# Editing a nanobody against TsaE

The target is the bacterial tRNA threonylcarbamoyladenosine biosynthesis protein TsaE: MNAERPTLDLISHSPQQTRNVGLHLGQVLRPGDVVLLFGEVGSGKTALTQGIAQGLQVSTYVQSPTFTLVVEHEGVDGDGNPVTLYHLDLYRIEDAGEIDTFGHEEYLDDPSGIVVIEWPERLGVLVPQEHLLMAIDYLADTKRKLRFFSRGDRYEERIQAFRKEVFGG

The starting nanobody, numbered sequentially like the target: QVKLEESGGGLVQAGGSLRLSCAASGSISSIFLNGWFRQAPGKEREFVADIMVASGITYYADSVKGRFTIYRDNYKNTVYLQMNSLKPEDTAVYYCNALLRRSTDTYWGQGTQVTVSS

All structures and binding changes here are computational predictions, not measurements.

## F32L + T104L

The mutant modeled is F32L + T104L, and it appears to impair binding. In the template, initially the starting nanobody, F32 of CDR1 rests against target F38, L133, A135 and F149, while T104 of CDR3 grazes target K145. Leucine may cover that hydrophobic patch less fully, but the mutant has no reliable pose and the edits cannot be separated.

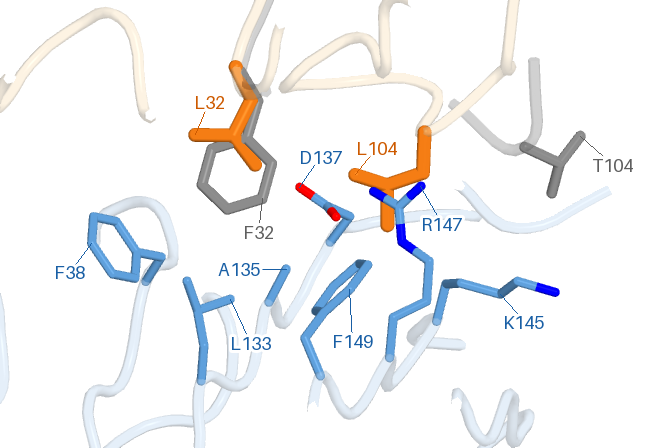
F32L + T104L overlaid on the template pose near target F38, L133 and K145, with old side chains gray, new ones orange and target residues blue. These views use one predicted model apiece and draw its polar contacts as dashes; a bond that most other predictions lack is treated as absent in the text.

## I57N + T104L

Against the template, I57N + T104L is predicted to bind more weakly. I57 in CDR2 lies against target G124 and V127, and asparagine makes this position polar, while leucine removes the hydroxyl at 104. The mutant's placement is uncertain, and either edit could be responsible.

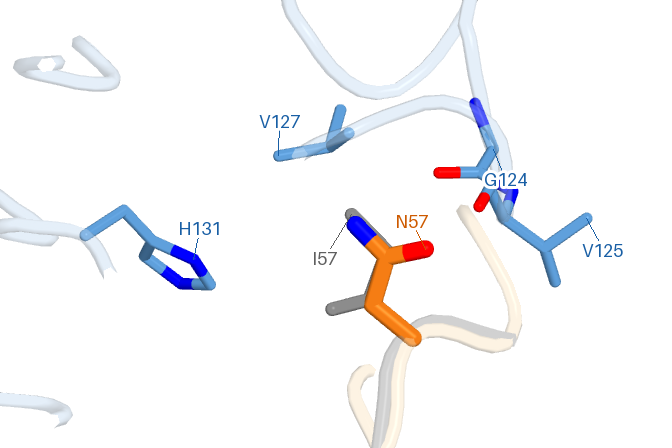
I57N overlaid on the template pose near target G124 and V127.

## I57L + Y59H

When I57L + Y59H is evaluated, the result is a looser predicted binder. Leucine keeps position 57 hydrophobic but changes its branching. Y59, also in CDR2, contacts target R151 and hydrogen-bonds to the G152 backbone, which the shorter histidine might not reach. No dependable pose confirms this.

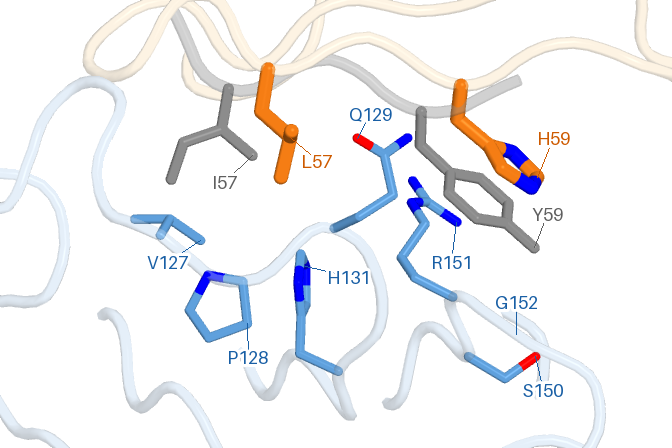
I57L + Y59H near target V127, R151 and G152.

## I57S + T104I

I57S + T104I is likely detrimental to binding. Serine offers target G124 and V127 less nonpolar surface, and isoleucine adds bulk near target K145. The model cannot place this mutant with confidence, leaving the cause open.

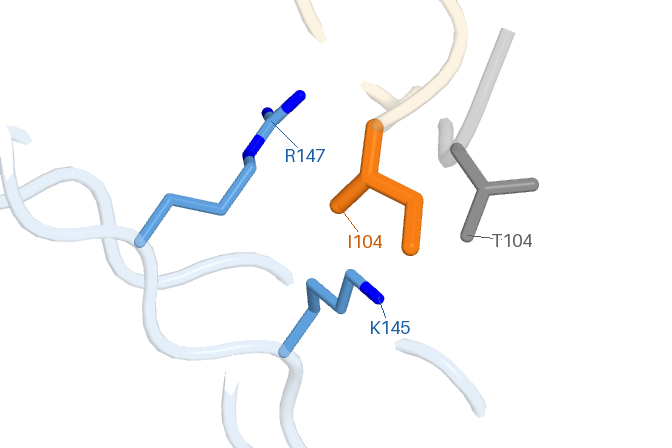
T104I overlaid on the template pose near target K145 and R147.

## S55K + R101I

Modeling S55K + R101I suggests impaired binding. S55 of CDR2 touches target E121, and R101 of CDR3 forms a salt bridge with target D137. Lysine could in principle pair with E121, but isoleucine cannot keep the bridge. That loss may matter, although no trustworthy pose emerges.

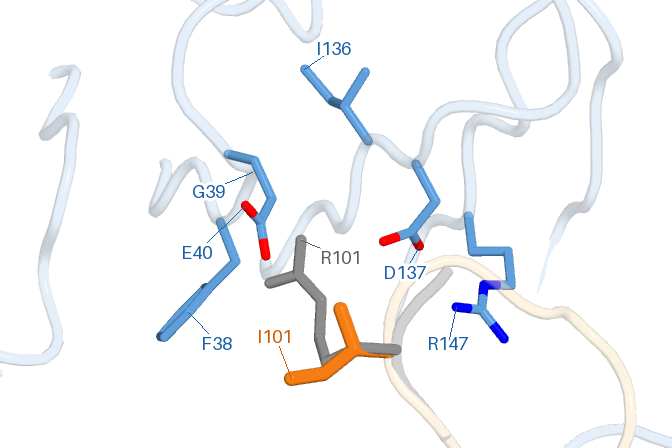
R101I overlaid on the template pose near target E40 and D137.

## D50H + S55F

D50H + S55F comes out weaker than the template in prediction. Histidine removes the CDR2 charge that pairs with target R151, and phenylalanine puts a large ring beside target E121. Lost pairing and crowding are both plausible, since the pose is unresolved.

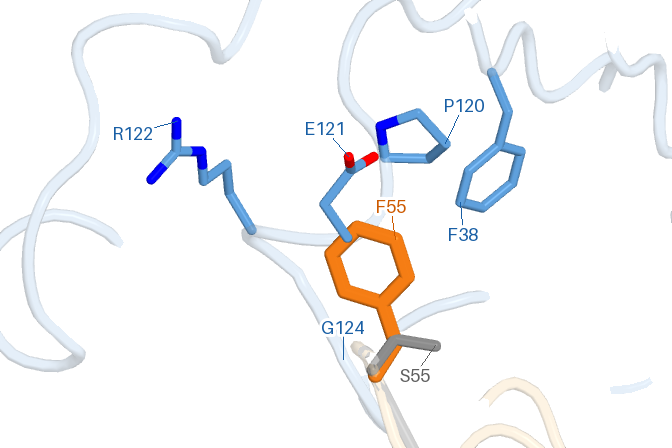
S55F overlaid on the template pose near target F38 and E121.

## I57N + T106D

Evaluating I57N + T106D yields a tighter predicted binder, which becomes the template. The pose shifts, and N57 hydrogen-bonds to the backbone of target V127 and P128, as isoleucine's side chain cannot. In CDR3, T106 had no stable contact, whereas D106 just reaches target R5 and R147, whose charge complements it.

Binder F47 replaces F37 against target A3, A54 replaces S55 against target E121, and M52 gains target H131, while Y59 loses its backbone bond to target G152. Because I57N fared worse alongside T104L, its partner edit evidently matters, but neither edit here is isolated.

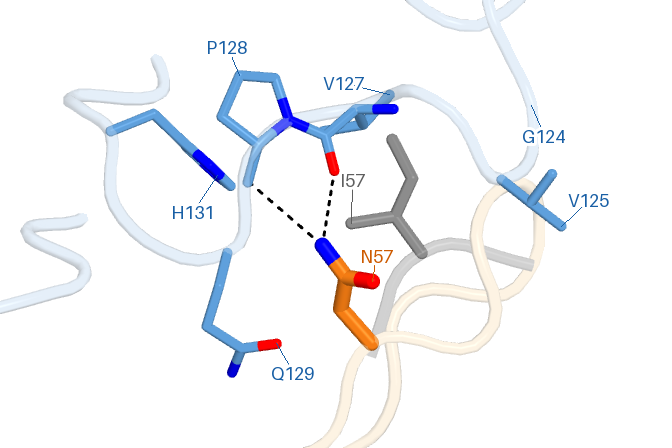
I57N near target V127, P128 and Q129.

## R102E

R102E is expected to be detrimental to binding. R102 in CDR3 forms a salt bridge with target E40. Glutamate still touches E40 but brings like charges together, a probable cause of the decline. The contacts of binder F47 with target A3 and binder D50 with target R5 also disappear.

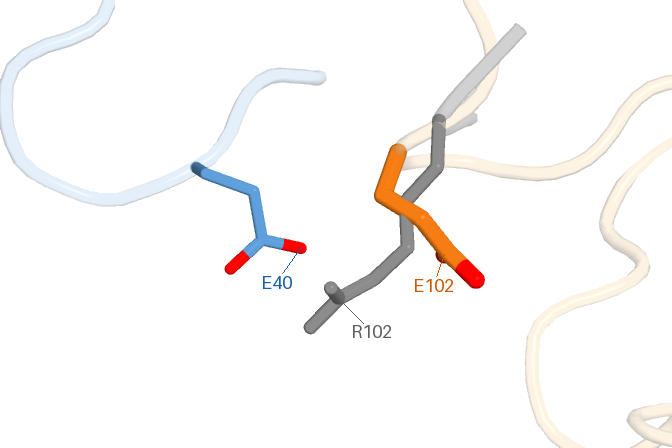
R102E beside target E40.

## L33Q + D105S

In the model, L33Q + D105S appears to impair binding severely. L33 of CDR1 sits against target R5 and F149, and D105 of CDR3 forms a salt bridge with target K145. The edits make one contact polar and neutralize the other. Without a credible pose, their shares of the loss are unknown.

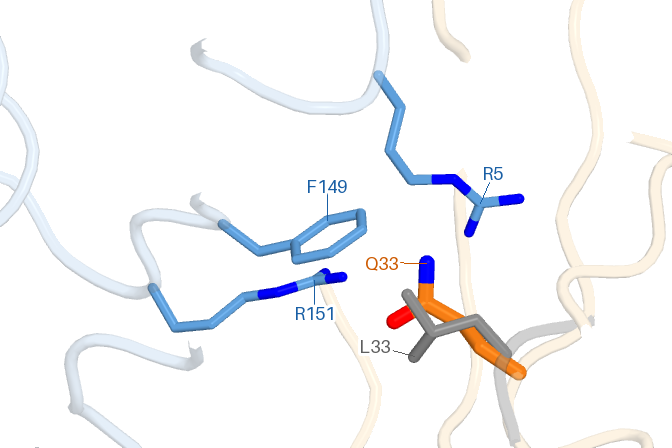
L33Q overlaid on the template pose near target R5 and F149.

## L100D

Relative to the template, L100D is predicted to bind far more strongly, and it is carried forward. L100 in CDR3 only brushes target R147, and D100 makes no persistent contact, so direct contacts do not explain the gain. Aspartate may suit an exposed position better or alter the loop's shape.

Binder N57 now touches target Q129, and binder R101 touches target E40. Binder F32 loses target L133, R102 loses its salt bridge to target E40, and S103 its backbone bond to target R147.

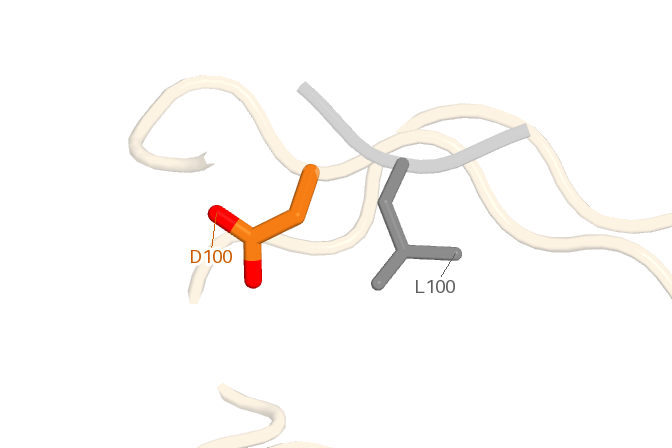
L100D, with no target residue close enough to be drawn.

## F32L

Assessed alone, F32L gives a much looser predicted binder. Both side chains touch target F38, but leucine lacks the broad aromatic face and may support the surrounding interface less well. Binder M52 loses target L133 and binder L99 loses target R147, while binder R101 trades its bond to the target G39 backbone for a salt bridge with E40.

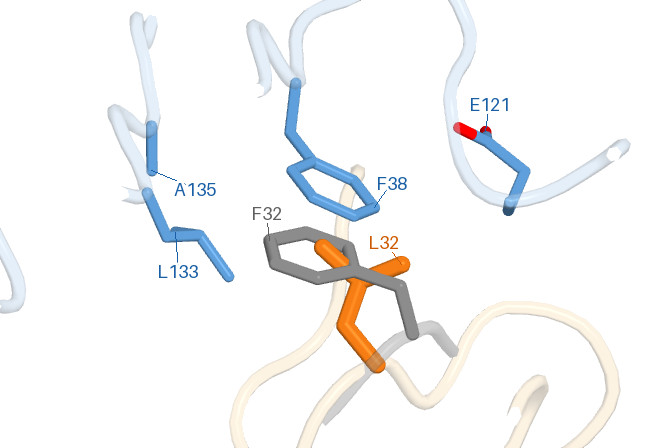
F32L near target F38, L133 and A135.

## D106N

D106N is likely to be highly detrimental to binding. In the current template, D106 forms a salt bridge with target R147. Asparagine has nearly the same shape without the charge, and the mutant has no reliable pose, which suggests that the charge matters.

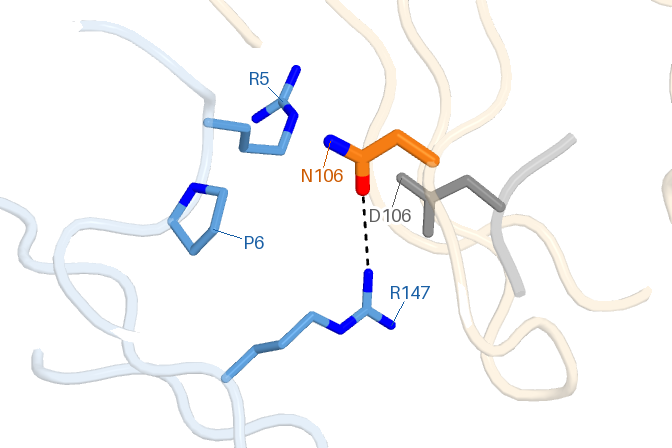
D106N near target R5 and R147.

## T104V

The modeled edit is T104V, and it appears to leave binding about unchanged, so the template stays. T104 skims target D137, Y138 and L139, whereas the similarly sized, nonpolar valine settles against Y138 and L139. Binder R101 and R102 gain salt bridges with target E40, but R101 loses its bond to the target G39 backbone. These changes may offset one another.

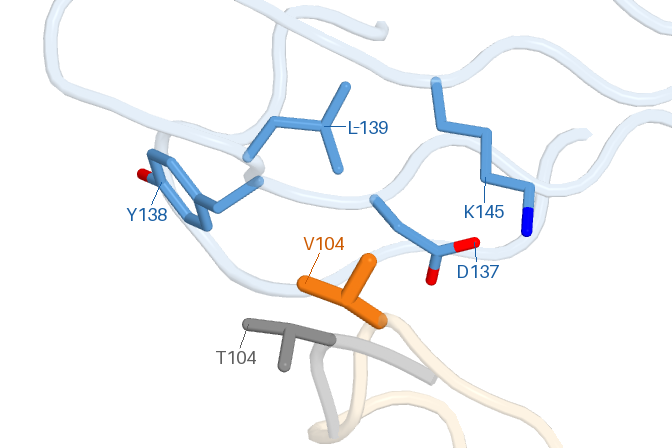
T104V near target D137, Y138 and L139.

## R101Y

Compared with the template, R101Y is far weaker in predicted binding. R101 now lies along target G39, E40 and W119, hydrogen-bonds to the G39 backbone and pairs with E121, despite the nearby positive K45. Tyrosine keeps the packing and adds target F38, but forms neither polar link. The pose shifts and binder L99 loses target R147. Packing apparently cannot replace arginine's charge and hydrogen bonding.

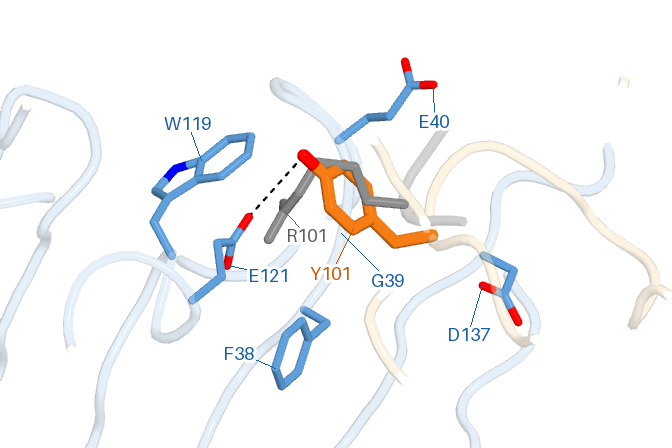
R101Y near target G39, E40, W119 and E121.

## N97K + T104Y

The evaluation of N97K + T104Y predicts a much looser binder. N97 in CDR3 hydrogen-bonds to target R5, which lysine could repel, while tyrosine adds a large ring where T104 skims target D137, Y138 and L139. The pose is uncertain, and neither edit can be singled out.

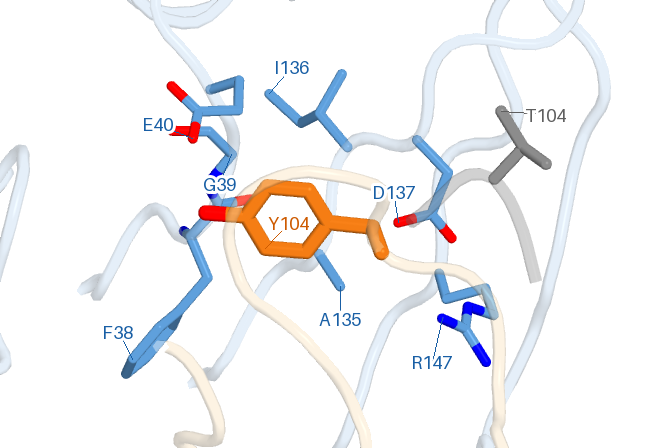
T104Y overlaid on the template pose near target D137 and R147.

## What TsaE asks of a binder

The best design carries I57N + L100D + T106D and is predicted to bind far better than the start, with a moderately confident interface: QVKLEESGGGLVQAGGSLRLSCAASGSISSIFLNGWFRQAPGKEREFVADIMVASGNTYYADSVKGRFTIYRDNYKNTVYLQMNSLKPEDTAVYYCNALDRRSTDDYWGQGTQVTVSS

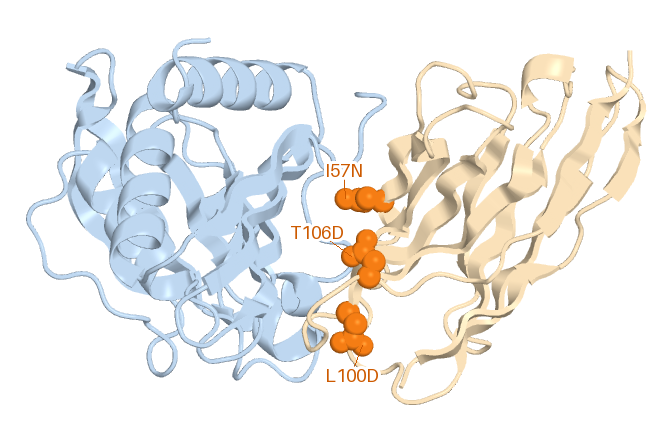
The final complex, with the target pale blue, the binder pale orange and side chains that differ from the start as orange spheres.

The predictions favor an aromatic F32 against target F38, arginine at 101 reaching target G39 and E121, and a negative D106 opposite target R147. They also favor aspartate over leucine at 100, although it makes no steady contact.

Other preferences rest on paired edits or modeled contacts. N57 supplies hydrogen bonds to the target backbone at V127 and P128, and Y59 to that at Q129. Acidic D50 meets target R5 and R151, and neutral, polar N97 bonds to R5. L33, M52 and L99 provide nonpolar packing against target R5, L133 and F149, respectively. Position 104 accepts threonine or valine, while larger residues appear only in pairs that fare worse.

The predictions argue against swapping F32 for leucine, neutralizing 101 or 106, and placing a negative charge at 102 beside target E40.